Nanobody substitutions against a bacterial acylphosphatase

The site on this acylphosphatase from Pseudomonadota mixes hydrophobic and charged side chains across several strands and a neighbouring helix. A binder has to cover the nonpolar surface while compensating any polar groups that it takes out of water.

Target sequence: MARTVHVIVFGKVQGVGYRAWTEYKARMAGLSGWVRNRRDGTVEALFSGEPDVVDAMAQACSRGPRLSAVEDVVTTEREEEPAPGFQVLPTA

Starting nanobody: EVQLVESGGGLVQPGRSLTLSCAASGFTVSIYVMGWYRQAPGKQRELVAAIFKETTVDADSVKGRFTISRDNAKNSIYLQMNSLRPEDTALYYCALRLRGADWSPRDSKFYWGQGTQVTVSS

Backbone model:
């Protein structure tokens, strides 16, 4: 059964390749969902797929790409299932 | 001991405003991620808004209508809820998330208040 997790990433996480890194990792892991920058300076994502894979992806977000400096990650479970595939969405 | 006490809920008509308050004790609100969550009957608890340092975020469902804020002197956080809709009806919880090595919701350490009911009805 698929598990869906919403993620907000705090820190120096914009302008450091975070979205491209997220898209790459999520696609390689077979996850559906999306990632976007927020105008508040955070990165927001939704990951859906195999429960252990989703958990590993959320954990990976605490490190991020090499140039990032993640300070915290807030995760919340969701019941919705996004469309198949992983997208980079417009800045919100 | 960590305590979170919510207040400010009530019954209101659609389009009106409420301000929720969360008084914290046992820790300093300014150094942790704090947030407001809500749970409607039969639904999962969902994040409404969060605050960490200078950054605030809000859920898409409340974007432009709800604002989280923090008062360090009163060791409190607030949720200003404008343009309330029946869909906002829920039990609202103040939450402290302790930062740890585990970022999974299953392993997150949360402290919750008892909640304050917001009911928006015509």
């Amino acid at each position: 059964m698929a598990r869906t997790v919403h993620v907000i990433v705090f820190g120096k996480v914009q302008g450091v390749g975070y979205r491209a890194w997220t898209e790459y990792k999520a696609r390689m892991a077979g996850l559906s969902g999306w990632v976007r920058n927020r105008r508040d300076g955070t990165v927001e994502a939704l990951f859906s797929g195999e429960p252990d894979v989703v958990d590993a992806m959320a954990q990976a977000c605490s490190r991020g790409p090499r140039l990032s400096a993640v300070e915290d990650v807030v995760t919340t479970e969701r019941e919705e299932e996004p469309a198949p595939g992983f997208q980079v969405l417009p800045t919100a | 001991e960590v305590q979170l006490v919510e207040s400010g809920g009530g019954l209101v008509q659609p389009g009106r405003s409420l301000t929720l308050s969360c008084a914290a004790s046992g820790f300093t609100v300014s150094i942790y991620v704090m947030g407001w969550y809500r749970q409607a009957p039969g639904k999962q608890r969902e994040l409404v808004a969060a605050i960490f340092k200078e950054t605030t975020v809000d859920a898409d469902s409340v974007k432009g209508r709800f604002t989280i804020s923090r008062d360090n002197a009163k060791n409190s956080i607030y949720l200003q809820m404008n343009s309330l809709r029946p869909e906002d009806t829920a039990l609202y919880y103040c939450a402290l998330r302790l930062r740890g090595a585990d970022w999974s919701p299953r392993d997150s350490k949360f402290y919750w208040g008892q909640g304050t009911q917001v009911t928006v009805s015509s």

Numbering runs sequentially along each chain, without an antibody scheme. Every structure and effect on binding here comes from computation, not experiment. Each design modifies the baseline, the best binder so far. The first baseline is the starting nanobody, which cannot be placed reliably on the target.

Design 1 changes K to A at position 53 in CDR2 and P to S at position 105 in CDR3. Neither original residue has assignable contacts. Introducing the pair decreases predicted affinity. The variant also lacks a reliable placement, so no contact explains the loss, and both substitutions are dropped.

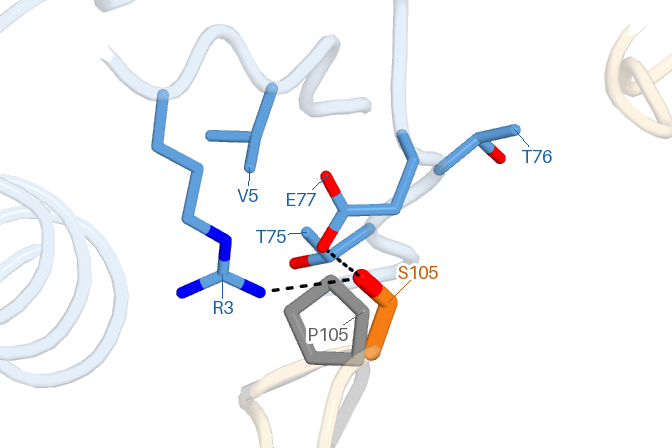
P to S at position 105 with target R3, V5 and T75 to E77, showing the old side chain in gray, the new in orange and target residues in blue. Each close-up shows one of several predicted models, with close polar atoms joined by dashes; the discussion ignores those that don't recur across predictions.

Design 2 changes R to N at position 99, removing a CDR3 charge whose partners are unknown. The variant is predicted to bind about as well. Its position on the target remains uncertain, and R99 stays.

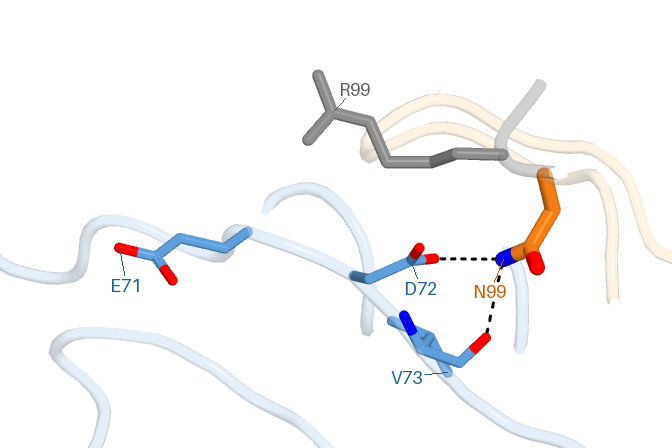
R to N at position 99, with target E71, D72 and V73.

Design 3 changes R to Q at position 106, another CDR3 arginine without defined contacts. The modelled grip is no tighter or looser than before. The neutral amide does not settle the binding mode, and the baseline stands.

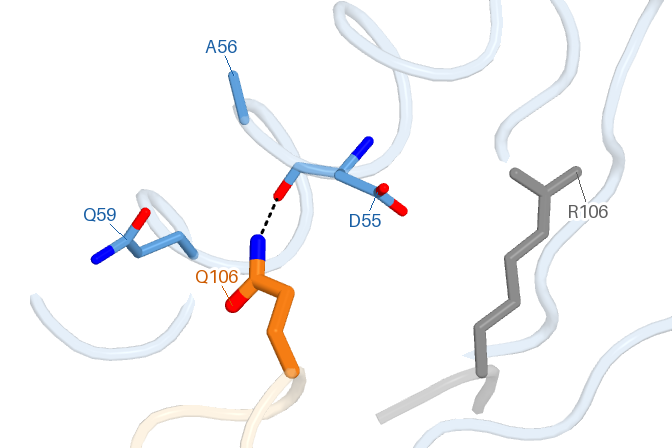
R to Q at position 106, with the old binder overlaid on the new pose and target D55, A56 and Q59.

Design 4 changes A to G at position 50 in CDR2, where the alanine's contacts are unresolved. Judged against the baseline, the predicted hold is looser. Glycine may make the backbone too flexible, although no dependable complex supports that inference. A50 stays.

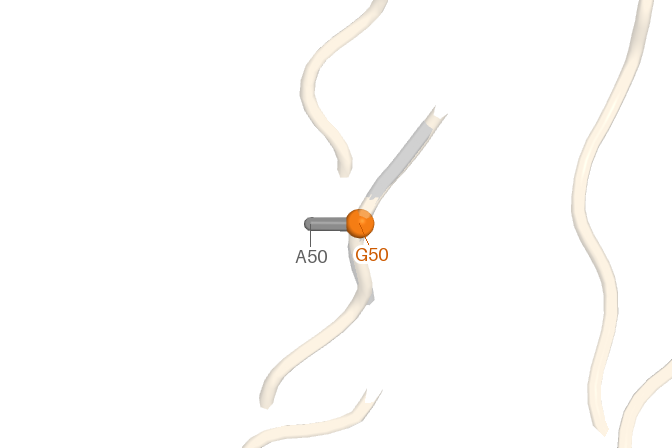
A to G at position 50, with the old binder overlaid on the new pose and no target residue near enough to draw.

Design 5 changes F to M at position 52 and V to Q at position 57, both in CDR2 and without established partners. Introducing them decreases predicted affinity, so neither is kept. The complex remains ill defined, and their effects cannot be separated.

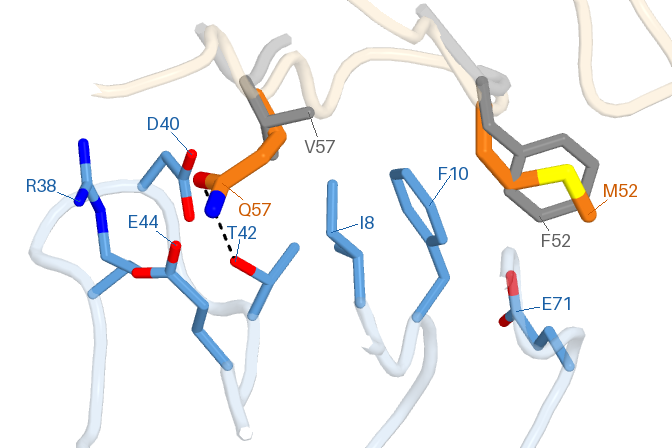
F to M at position 52 and V to Q at position 57, with target residues including I8, F10, D40 and E71.

Design 6 combines F to R at position 52 with R to Q at position 106, again starting from unknown contacts. The variant is expected to bind about as well. Moving a positive charge from CDR3 to CDR2 yields no clear placement, and the baseline stands.

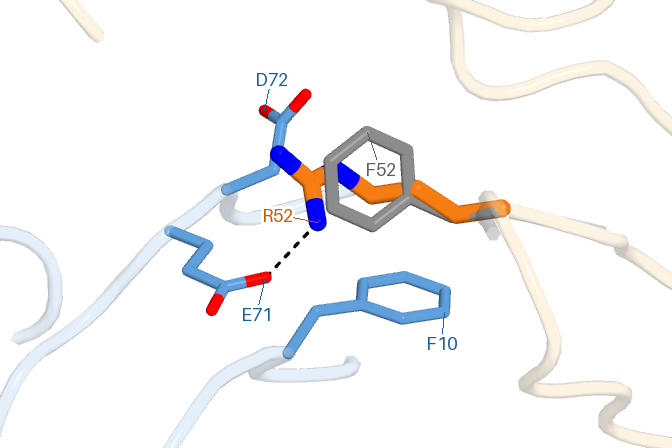
F to R at position 52, with target F10, E71 and D72.

Design 7 changes F to H at position 52, replacing the unplaced phenyl ring with a smaller, polar one. The computed grip is essentially as before. Contacts remain unreadable, and F52 stays.

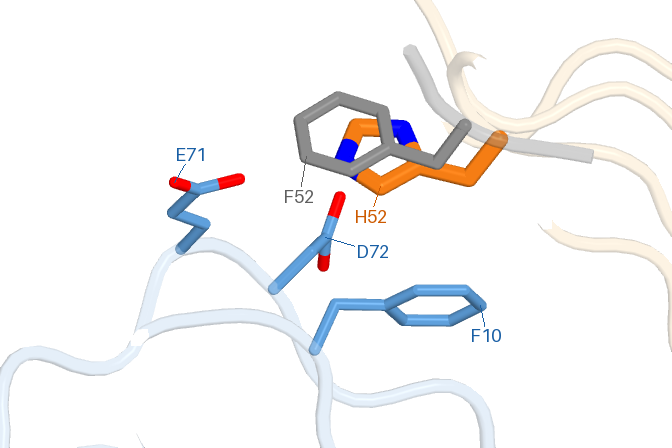
F to H at position 52, with target F10, E71 and D72.

Design 8 changes P to T at position 105, where the proline has no known partner. Against the baseline, the predicted hold is neither firmer nor looser. Releasing the ring's backbone constraint leaves the complex unresolved, and P105 stays.

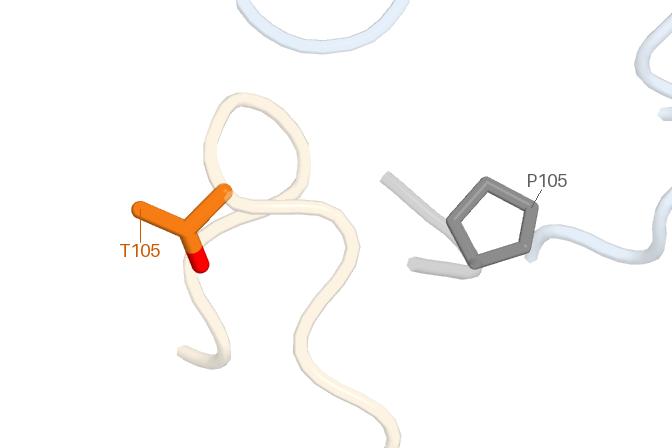
P to T at position 105, with the old binder overlaid on the new pose and no target residue in drawing range.

Design 9 changes R to N at position 97 in CDR3, where the arginine's contacts are likewise undefined. Introducing asparagine greatly increases predicted affinity, and this becomes the baseline. The binder now has a credible placement, with N97 just grazing target V73 and V74. Such light contact suggests that the gain comes mainly from removing an arginine that fits poorly against this strand.

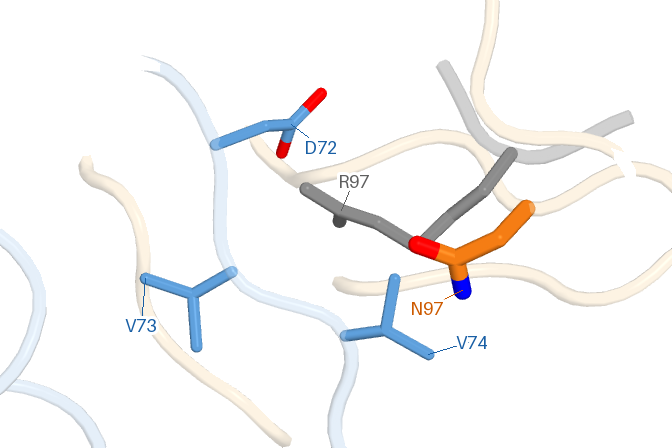
R to N at position 97, with target D72, V73 and V74.

Design 10 changes N to K at position 97, where asparagine brushes target V73 and V74. The variant is predicted to bind about as well, so N97 stays. Lysine lies against target D72 to V74 and forms a salt bridge with D72. Binder S108 gains hydrogen bonds to target T75, while binder D102 and P105 lose contacts with target Q59 and A58, respectively. These changes may cancel. Since lysine is tolerated, arginine's problem is probably its bulky head group rather than its charge.

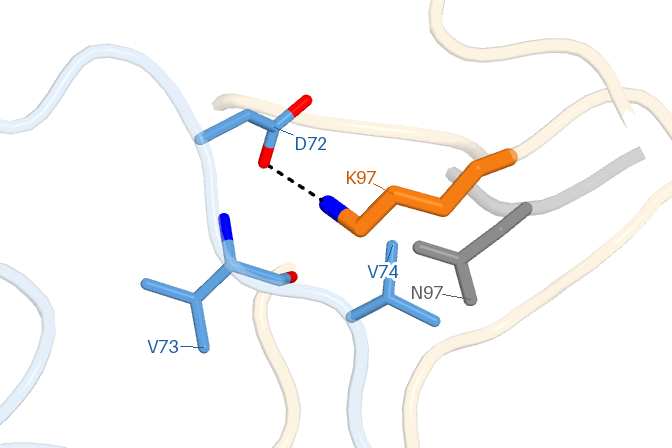
N to K at position 97, with target D72, V73 and V74.

Design 11 changes V to T at position 33 in CDR1, where valine rests against target F10, D72 and V74. The modelled grip is tighter than before, and T33 joins the baseline. Threonine keeps the F10 and V74 contacts and hydrogen bonds to D72, while binder N97 gains a hydrogen bond to the target V73 backbone. It likely suits this boundary because it preserves valine's shape while offering the carboxylate a hydroxyl.

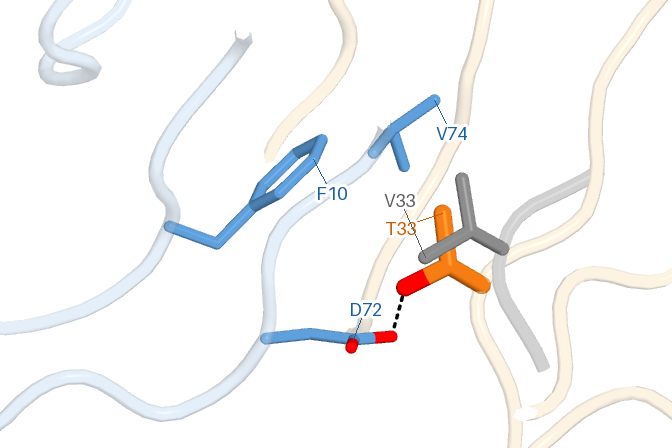
V to T at position 33, with target F10, D72 and V74.

Design 12 changes V to I at position 57, where valine sits against target I8 and F10. Judged against the baseline, the predicted hold is looser, and V57 stays. Isoleucine contacts target D40 instead, and binder N97 loses its hydrogen bond to the target backbone. The extra carbon appears to trade a matched hydrophobic contact for a less suitable acidic neighbour.

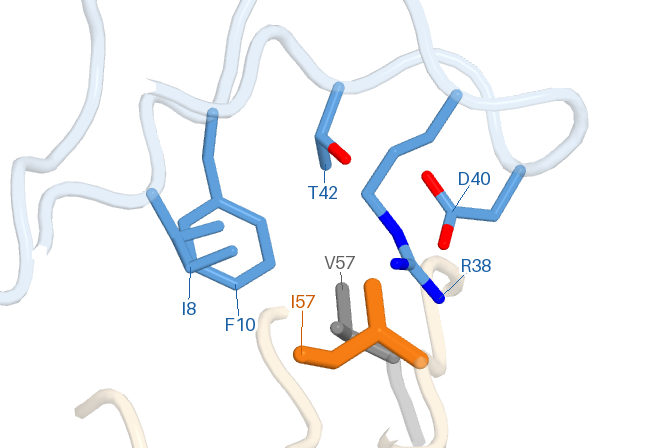
V to I at position 57, with target I8, F10, R38, D40 and T42.

Design 13 changes R to Y at position 106. In this baseline, the arginine forms salt bridges with target D52 and D55, despite the nearby positive charge of target R3. Introducing tyrosine decreases predicted affinity, so it is dropped. It finds no lasting partner, and binder P105 loses contact with target D55. The lost charge pairing is a plausible cause.

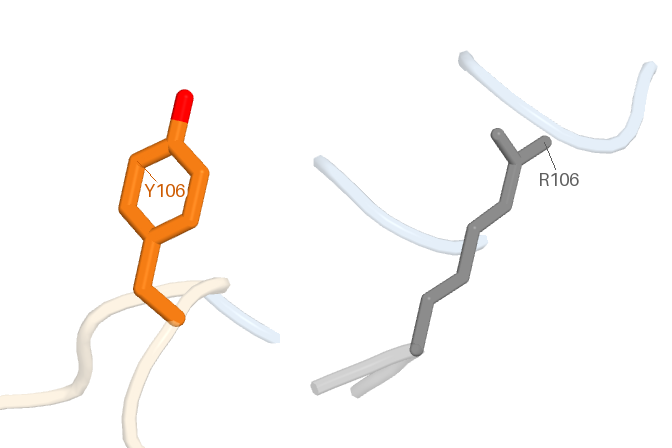
R to Y at position 106, with the old binder overlaid on the new pose and no target residue close enough to show.

Design 14 changes R to I at position 106, replacing the same partner of target D52 and D55. The variant is predicted to bind worse, and R106 stays. Isoleucine leans on target V5 and D55, while binder P105 again loses its D55 contact. Nonpolar packing apparently cannot replace arginine's interactions. Glutamine may have cost nothing earlier because that binder had no settled interface to disturb.

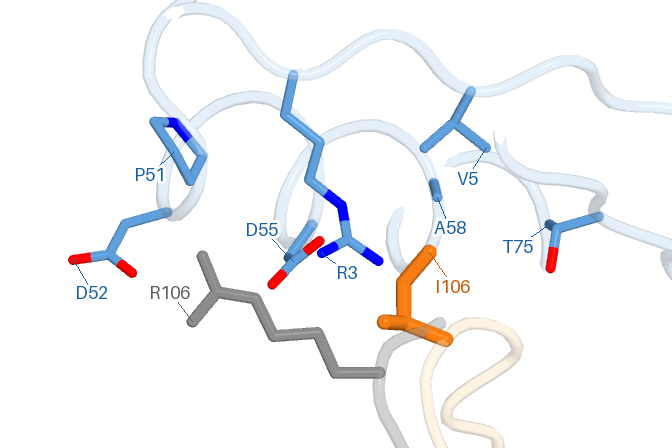
R to I at position 106, with target residues including R3, V5, D52 and D55.

Design 15 changes T to H at position 33, where threonine touches target F10 and V74 and hydrogen bonds to D72. The computed grip is far looser than before, so T33 stays. The binder can no longer be placed reliably. The imidazole ring is probably too large for a space that accepts valine and threonine.

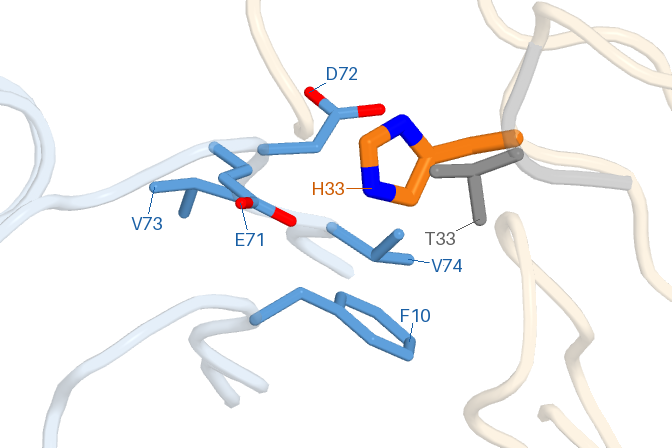
T to H at position 33, with the variant overlaid on the earlier pose and target F10 and E71 to V74.

Design 16 changes R to Y at position 99, where arginine now forms a salt bridge with target D72. Against the baseline, the predicted hold is much looser, and R99 stays. Tyrosine lies against target V73 and hydrogen bonds to the V73 and T75 backbones and the T75 side chain, while binder Q44 loses contact with target R78. The new bonds apparently cannot repay the lost salt bridge, which was not established when asparagine proved neutral here.

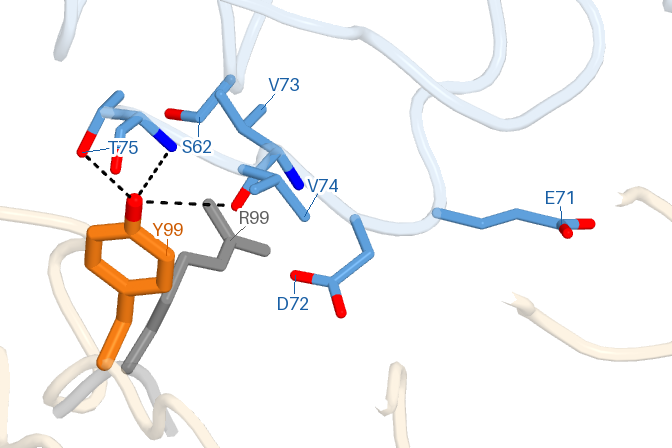
R to Y at position 99, with target S62 and E71 to T75.

Design 17 changes F to K at position 52 and V to L at position 57. The phenylalanine contacts target F10, E71 and D72, and the valine contacts target I8 and F10. Introducing both sharply decreases predicted affinity, and neither is kept. Lysine retains only F10, while leucine keeps both of valine's partners. Losing the broad aromatic face is a likely cause, but neither substitution is tested alone.

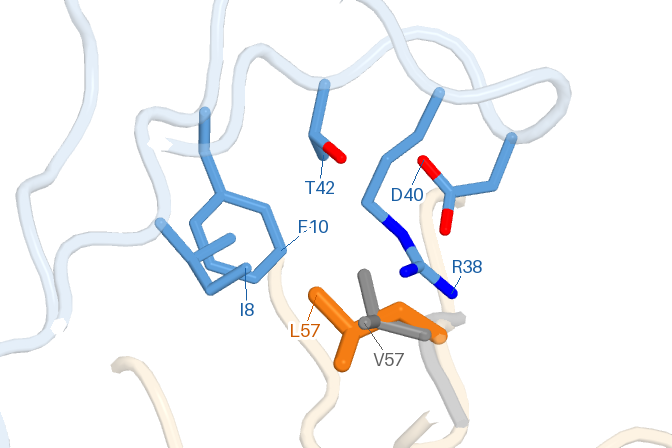
V to L at position 57, with target I8, F10, R38, D40 and T42.

Design 18 changes D to E at position 58 in CDR2 and F to D at position 110 in CDR3. Binder D58 holds target R38 through a salt bridge and a backbone hydrogen bond, while F110 only skims target T75. The variant is predicted to bind better and becomes the baseline. E58 keeps only the backbone bond, D110 has no persistent partner, and binder W103 loses contact with target S62 and V73. These contacts do not explain the gain, and neither substitution can be credited separately.

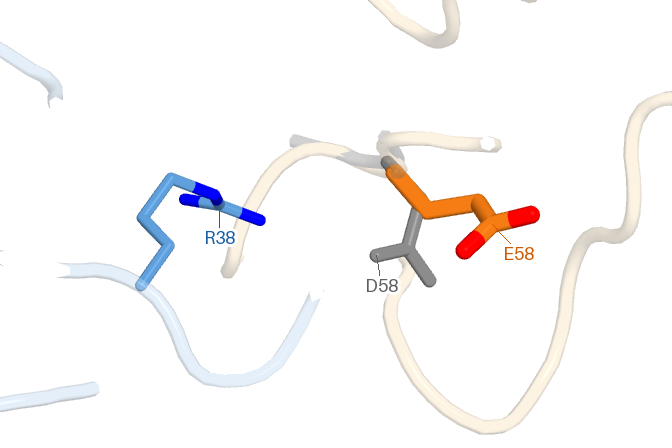
D to E at position 58, with target R38.

Design 18 is the best overall, with a confidently modelled interface and far better predicted binding than the start. It carries V to T at position 33, D to E at position 58, R to N at position 97 and F to D at position 110.

Final sequence: EVQLVESGGGLVQPGRSLTLSCAASGFTVSIYTMGWYRQAPGKQRELVAAIFKETTVEADSVKGRFTISRDNAKNSIYLQMNSLRPEDTALYYCALNLRGADWSPRDSKDYWGQGTQVTVSS

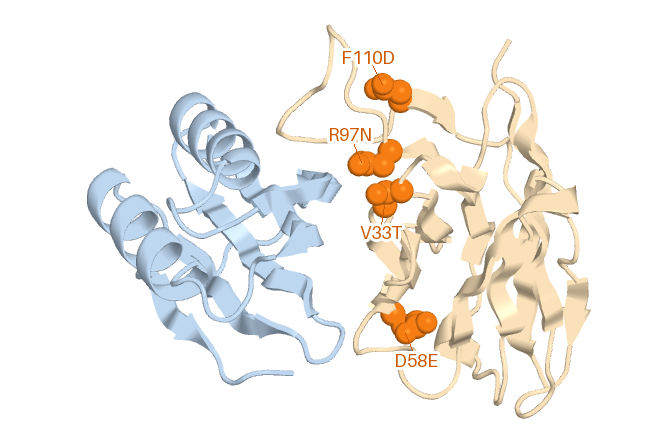
The final complex, with the target in pale blue, the binder in pale orange and side chains that differ from the start as orange spheres.

The predictions favor a binder that covers target I8, F10 and V74 with closely fitting side chains and supplies polar partners for target D72. On the binder, that means a small hydroxyl-bearing residue at 33, valine at 57, probably an aromatic ring at 52, asparagine or lysine at 97, and a positive arginine at 99. Arginine is also favored at 106, although in the final model it lies against target R3 and shares a backbone hydrogen bond with target E77, so salt bridges may not be its whole contribution.

Around this core, binder P105 and D107 to K109 hydrogen bond with target T75, binder K53 pairs with target E71, and binder D60 pairs with target R36 and R38. Binder E58 and D110 are supported only as a pair. The predictions disfavor arginine at 97, histidine at 33, isoleucine at 57, tyrosine at 99, and tyrosine or isoleucine at 106. Across this site, they reward matched size and polarity more consistently than added contacts.